Substitutions in a minibinder against a nuclear transport factor 2 family protein

The target is a nuclear transport factor 2 family protein from Micrococcales, possibly a single domain of it.

Target sequence: MTDTHTPRGLAETYFLCWRRRDFTDLAPHLADEVAFDGPLASVRGREDCLEGLVGLARATTHLEVERRLVDENDVMTWFSLGVGGSEPTPVVNWCHVEDGRIRAIRVAFDPRGILAAG

Starting binder sequence: DSLIEEAYRALFRKLEKYIKKAKDERERRFYERFYEYILFIYRNRADEGEGRKFYRYLRKENENLSSNTEVDILLWLFFSLLLAIRRERRRQ

Modelled complex:
């Protein structure tokens, strides 16, 4: 089972919740003032972050984790993401953990495929 | 070309497609209203807060329609666009 007491376990919970389209298990492990930054959006606060994650999960058509690397409180997940009719695209997710909670999330990818799909 | 402009273009293109493919008048009016809200935000440079009111309204209206994956995608793109607008405003 995923160990939410470790940075790796928190990142694993994040992606399991995404796959399940249910973030109930992740919600208490996001810092109150969690910061999400990506090419399409910047979000501050647990509530807006969860709303964005739920919406993305509902729109996700492909989610395949390929690599995960951990350095102390930083977890990098390399994965393939498809949204709507888009071709899957490589994405890197960075989770930074403080005090047993995800404090920062940054994603790097080229969003043009998602925007152009149709 | 900014990524915000690309997001607007994607939303307009998808909504135009769904308006043409709408199965009944109720569905078509939903997509037309969605389109009008995006157009209003685009033309008036509405802020994220104003746009979020439209977003919440569309989410509630969607609950009265049949479950529809295409609407979920549109709503996610809209939410993402609103957050991108907020980020761009903070830079300026």
């Amino acid at each position: 089972m995923t160990d939410t007491h470790t940075p790796r376990g928190l990142a694993e919970t994040y992606f399991l919740c995404w796959r399940r389209r249910d973030f109930t298990d992740l919600a208490p492990h996001l810092a109150d003032e969690v910061a999400f930054d990506g090419p399409l959006a910047s979000v501050r606060g647990r509530e807006d972050c969860l709303e964005g994650l739920v919406g993305l999960a509902r729109a996700t058509t492909h989610l395949e984790v390929e690599r995960r690397l951990v350095d102390e409180n930083d977890v990098m997940t390399w994965f393939s993401l498809g949204v709507g009719g888009s071709e899957p695209t490589p994405v890197v997710n960075w989770c930074h953990v403080e005090d047993g909670r995800i404090r920062a999330i940054r994603v790097a990818f080229d969003p043009r495929g998602i925007l152009a799909a149709g | 070309d900014s990524l915000i402009e690309e997001a607007y273009r994607a939303l307009f293109r998808k909504l135009e497609k769904y308006i043409k493919k709408a199965k009944d008048e109720r569905e078509r009016r939903f997509y037309e209203r969605f389109y009008e809200y995006i157009l209003f935000i685009y033309r008036n440079r509405a802020d994220e807060g104003e746009g979020r009111k439209f977003y919440r309204y569309l989410r509630k209206e969607n609950e009265n329609l049949s479950s529809n994956t295409e609407v979920d995608i549109l709503l996610w793109l809209f939410f993402s666009l609103l957050l991108a607008i907020r980020r761009e405003r903070r830079r300026q």

Nothing here is measured: the structures are predicted, and each effect comes from comparing how the predicted interfaces score.

Round 1 changes T to E at position 69, in the binder's fourth helix, where the threonine has no consistent contact with the target. The substitution is predicted to impair binding. The model cannot place the variant with confidence, and no lost contact accounts for this. The starting design remains the template, the best design so far and the base for the next round.

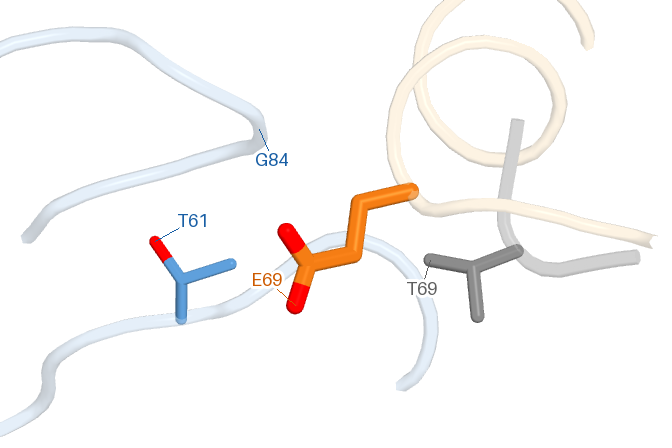
T to E at binder position 69 near target T61 and G84, with the old side chain in gray, the new one in orange and target residues in blue. Each close-up shows one of several predicted models, with close polar atoms joined by dashes; the text goes by what most predictions agree on, which may be fewer bonds.

Round 2 combines K to T at position 17, R to Q at 52 and R to M at 87. K17 grazes target G118, R52 forms salt bridges with target D48 and E51, and R87 hydrogen-bonds to the backbone of target G38 and P39 while resting on S42. The variant scores below the template and is dropped. Its docking is uncertain. Losing the arginines' polar contacts is a plausible cause, but the three effects cannot be separated.

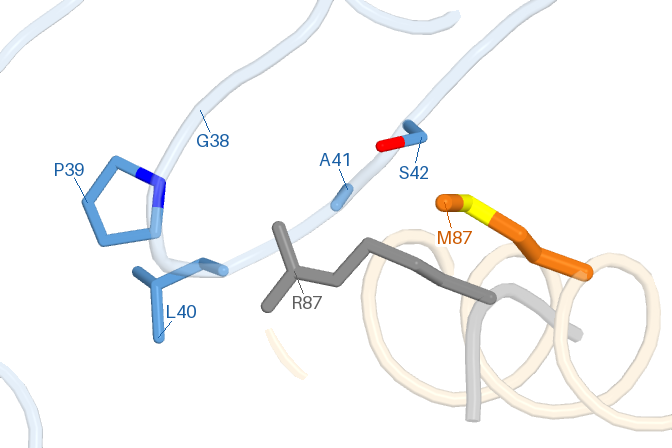
R to M at binder position 87, with target G38 through S42.

Round 3 alters the first helix: E to Q at position 6, R to E at 13 and K to Q at 14. E6 brushes target L115, while R13 and K14 hydrogen-bond to the backbone of target A116 and A117, respectively. This design is predicted to bind worse, so the template stays. No reliable arrangement emerges. Glutamate cannot donate hydrogen bonds as arginine does, which may contribute, though that change is not tested alone.

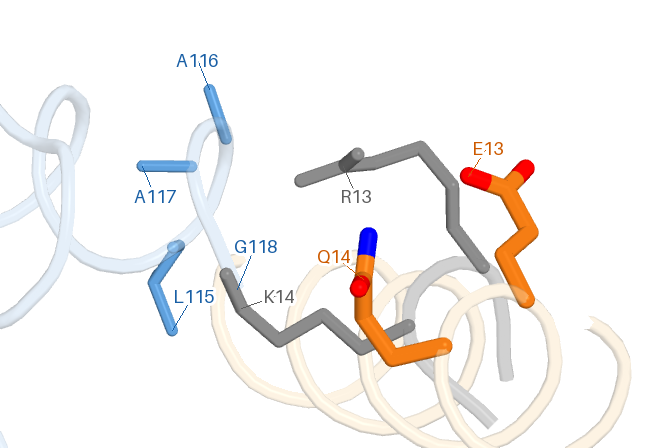
R to E at binder position 13 and K to Q at 14, with target L115 through G118.

Round 4 changes L to F at position 83, a fourth-helix residue lying against target A41 and V43. The substitution is predicted to improve binding greatly, and the variant becomes the template. F83 lies against target V43 and D48, and the binder's first helix gains contacts: L3 with target P39, I4 with L40 and A7 with L115. The broad ring probably fills this site more fully and helps seat the whole binder.

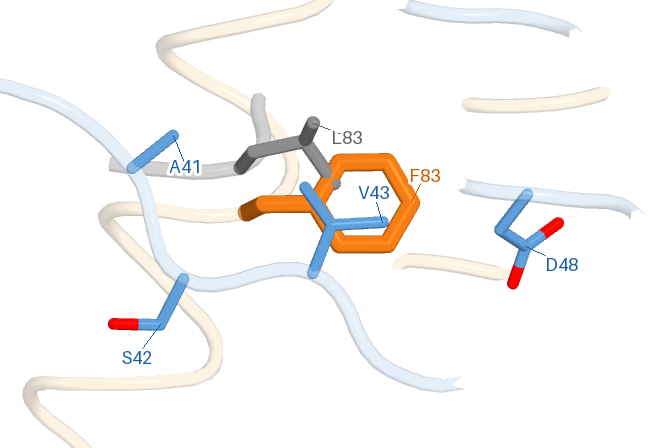
L to F at binder position 83, with target A41, S42, V43 and D48.

In round 5, F becomes D at position 79, where the ring in the fourth helix covers target E51 and G52. The result scores far below the template and is discarded. The model finds no dependable placement. Aspartate likely both uncovers the surface at the target's glycine and brings a negative charge close to its acidic D48 and E51.

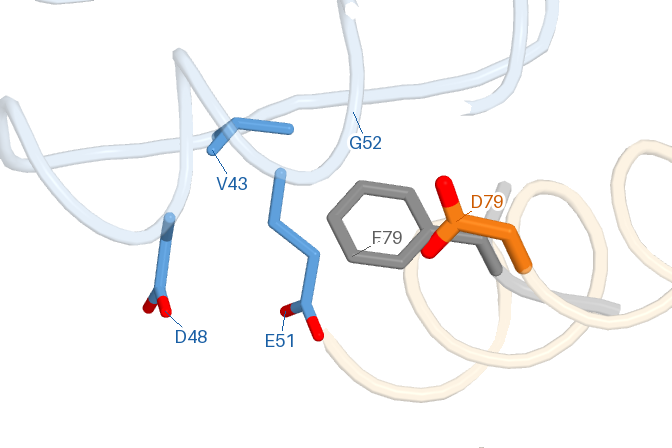
F to D at binder position 79, with target V43, D48, E51 and G52.

Round 6 changes F to N at position 83, replacing the ring that meets target V43 and D48. This is predicted to destabilize the complex severely, so F83 stays. N83 only skims target S42 and V43. Binder R52 gains a salt bridge to target E51 and W76 gains contact with target L40 and V83, but binder L3 loses target P39 and P111, and I4 loses L40. A small polar side chain seems unable to hold the binder in the same seating.

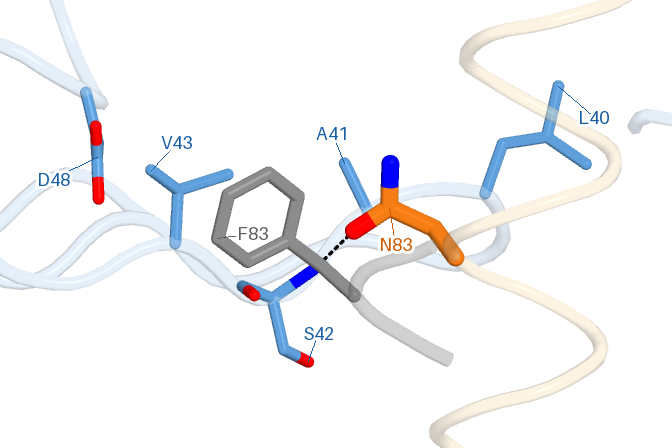
F to N at binder position 83, with target L40 through V43 and D48.

Round 7 tries F to I at position 83, again removing the ring from target V43 and D48. The variant is predicted to bind much worse and is set aside. Its position on the target is unresolved. Together with the leucine and asparagine results, this suggests that hydrophobicity is not enough and that the site needs the ring's size and flat shape.

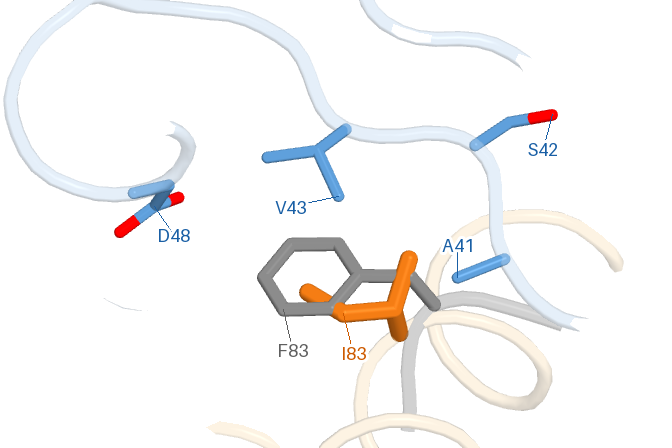
F to I at binder position 83, with target A41, S42, V43 and D48.

Round 8 changes E to K at position 70, a fourth-helix residue in slight contact with target G85. The variant scores about level with the template, which is kept. K70 has no lasting contact, and binder L77 loses its contact with target L115. The position probably lies too near the edge of the interface for its charge to matter much.

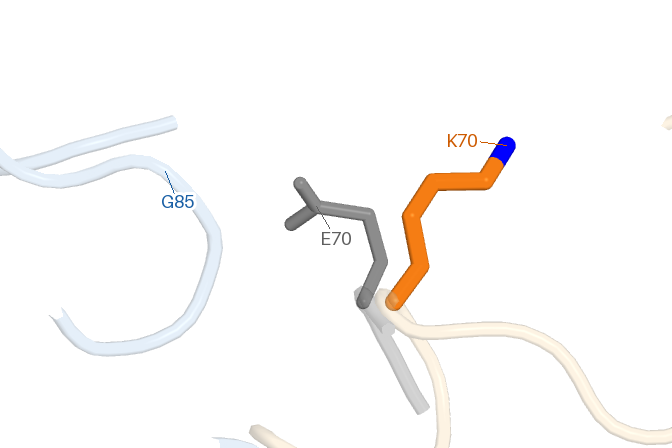
E to K at binder position 70, with target G85.

Round 9 brings together L to M at position 3, A to G at 7 and Y to F at 55. In the first helix, L3 sits against target P39, L40 and P111, and A7 against target L115; Y55 in the third helix leans on target E51. The set is predicted to impair binding sharply and is not kept. The modelled complex is unreliable. Glycine may loosen the helix, methionine may fit less snugly and the tyrosine hydroxyl may be missed, but none can be singled out.

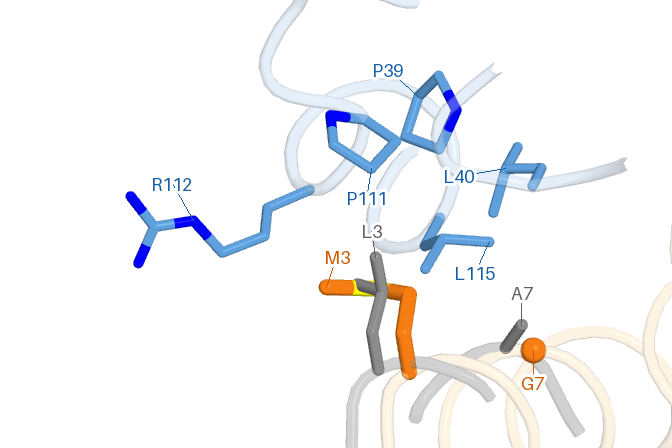
L to M at binder position 3 and A to G at 7, with target P39, L40, P111, R112 and L115.

Round 10 changes F to L at position 79, over target E51 and G52. The design scores far below the template, and F79 is retained. L79 still meets target E51 but no longer G52. As in round 6, binder R52 gains target E51 and W76 gains L40, while binder L3 and I4 lose contacts around target P39, L40 and P111. Since an uncharged replacement also fares poorly, what likely matters is a flat ring covering the glycine.

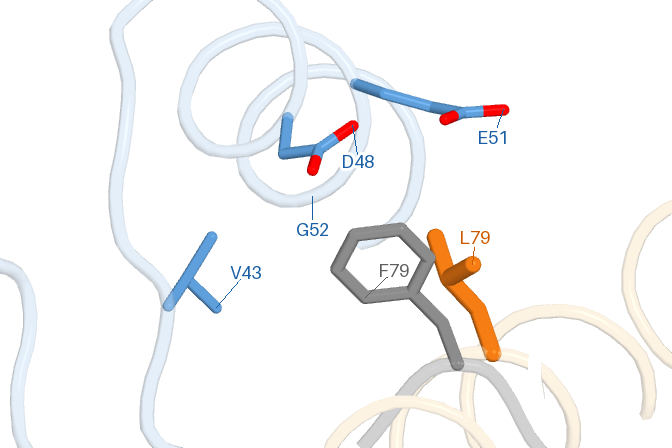
F to L at binder position 79, with target V43, D48, E51 and G52.

Round 11 combines L to F at position 3, F to Q at 79 and A to P at 84. L3 contacts target P39, L40 and P111, F79 covers target E51 and G52, and A84 lightly meets target L40 and A41. Together they are predicted to destabilize the complex greatly, and the template stands. No trustworthy docking results. Losing F79 is a likely contributor given rounds 5 and 10, and proline may also break the fourth helix.

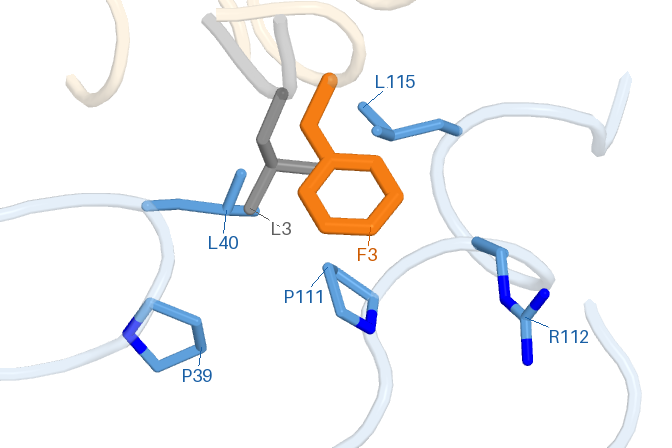
L to F at binder position 3, with target P39, L40, P111, R112 and L115.

Round 12 changes E to K at position 6, Y to N at 55 and F to L at 83. E6 grazes target R112 and L115, Y55 rests on target E51, and F83 on target V43 and D48. The variant is predicted to bind far worse and is abandoned. The model cannot settle on a placement. Restoring leucine undoes round 4 and could be enough to explain this, although the other substitutions may add to it.

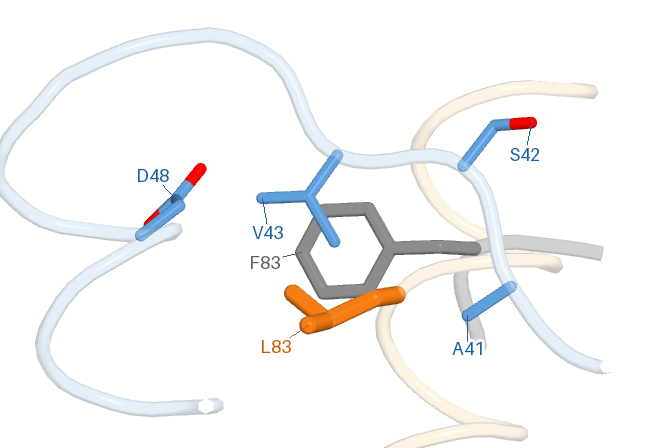
F to L at binder position 83, with target A41, S42, V43 and D48.

Round 13 changes I to F at position 73, where the fourth helix meets target V83 and G84. The substitution is predicted to stabilize the complex and joins the template. F73 keeps target V83 and trades G84 for I114, while binder T69 now touches target T61. The longer ring apparently reaches hydrophobic surface that isoleucine cannot.

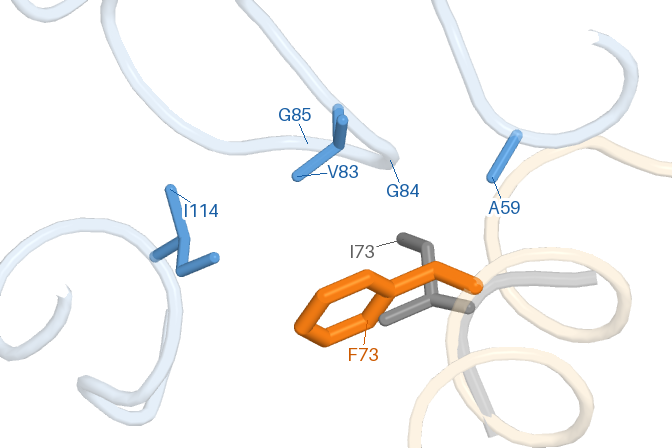
I to F at binder position 73, with target A59, V83, G84, G85 and I114.

In round 14, E becomes A at position 6, where the glutamate just reaches target R112 and L115. Predicted binding is essentially unchanged, and the template stays as it is. A6 brushes only target L115, and binder I4 loses target L40. The glutamate seems to contribute little, despite the nearby arginine.

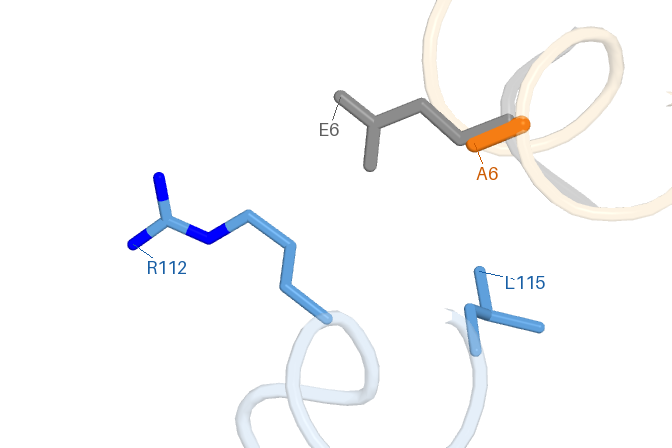
E to A at binder position 6, with target R112 and L115.

Round 15 combines E to A at position 6 with W to F at 76 and S to M at 80, both in the fourth helix. E6 skims target R112 and L115, W76 lies against target G55, L56 and I114, and S80 makes slight contact with target L40 and A41. The variant scores above the template and replaces it. A6 now rests on target L115, F76 on target G52, G55 and L56, and M80 on target F36 and A41. Binder R52 gains a salt bridge to target E51, F73 gains A59 and A84 gains L40, while binder I4 loses L40 and A7 loses L115. Because A6 alone makes little difference, the gain probably involves positions 76 and 80, whose shares are unknown. The smaller ring may leave room for methionine to reach into the hydrophobic site.

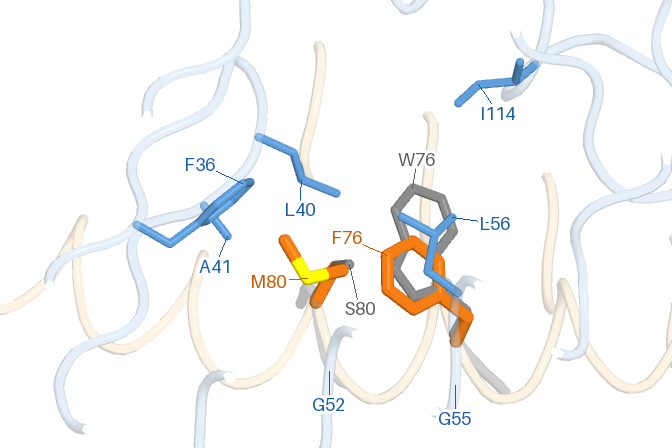
W to F at binder position 76 and S to M at 80, with target F36, L40, A41, G52, G55, L56 and I114.

Round 16 changes R to K at position 59, a third-helix residue that lies against the like-charged target R58. The two designs score about the same, so R59 is kept. K59 only grazes target E51, binder M80 gains target V43, and binder R52 loses its salt bridge to target E51. These small shifts may simply offset one another.

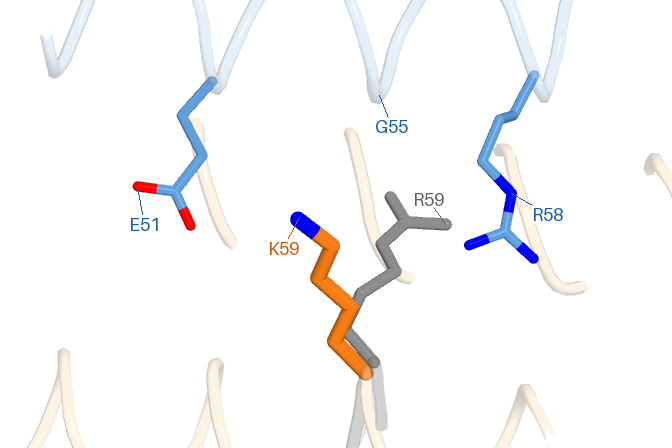
R to K at binder position 59, with target E51, G55 and R58.

The best design overall comes from round 15 and carries A6, F73, F76, M80 and F83. It scores far above the starting design, and its interface is predicted with confidence.

Final binder sequence: DSLIEAAYRALFRKLEKYIKKAKDERERRFYERFYEYILFIYRNRADEGEGRKFYRYLRKENENLSSNTEVDFLLFLFFMLLFAIRRERRRQ

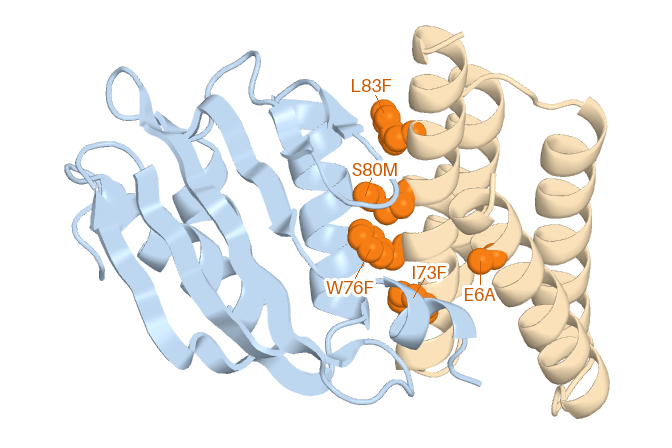
The final complex, with the target in pale blue, the binder in pale orange and side chains that differ from the start as orange spheres.

The predictions favor a binder whose fourth helix presents a broad aromatic and hydrophobic face to this target. The clearest preferences are for phenylalanine at binder position 83, against target V43 and D48, and at 79, over target E51 and G52. Phenylalanine is also favored at 73, against target A59, V83 and I114. Binder F76 over target G52, G55 and L56 and binder M80 against target F36 and A41 are supported only in combination.

Around this core, the best model has binder L3 against target P39, L40 and P111, Y55 on target E51, R52 and R56 pairing with the acidic patch at target D48 and E51, and R87 hydrogen-bonding to the target's G38 to L40 backbone and S42. None of these is tested alone, so keeping them is a cautious default. Alanine at 6, lysine at 59 and lysine at 70 each appear tolerated. The predictions argue against smaller aliphatic or polar side chains at 79 and 83 and, on the starting design, glutamate at 69. Glycine or proline within the contacting helices is also suspect, though seen only alongside other substitutions.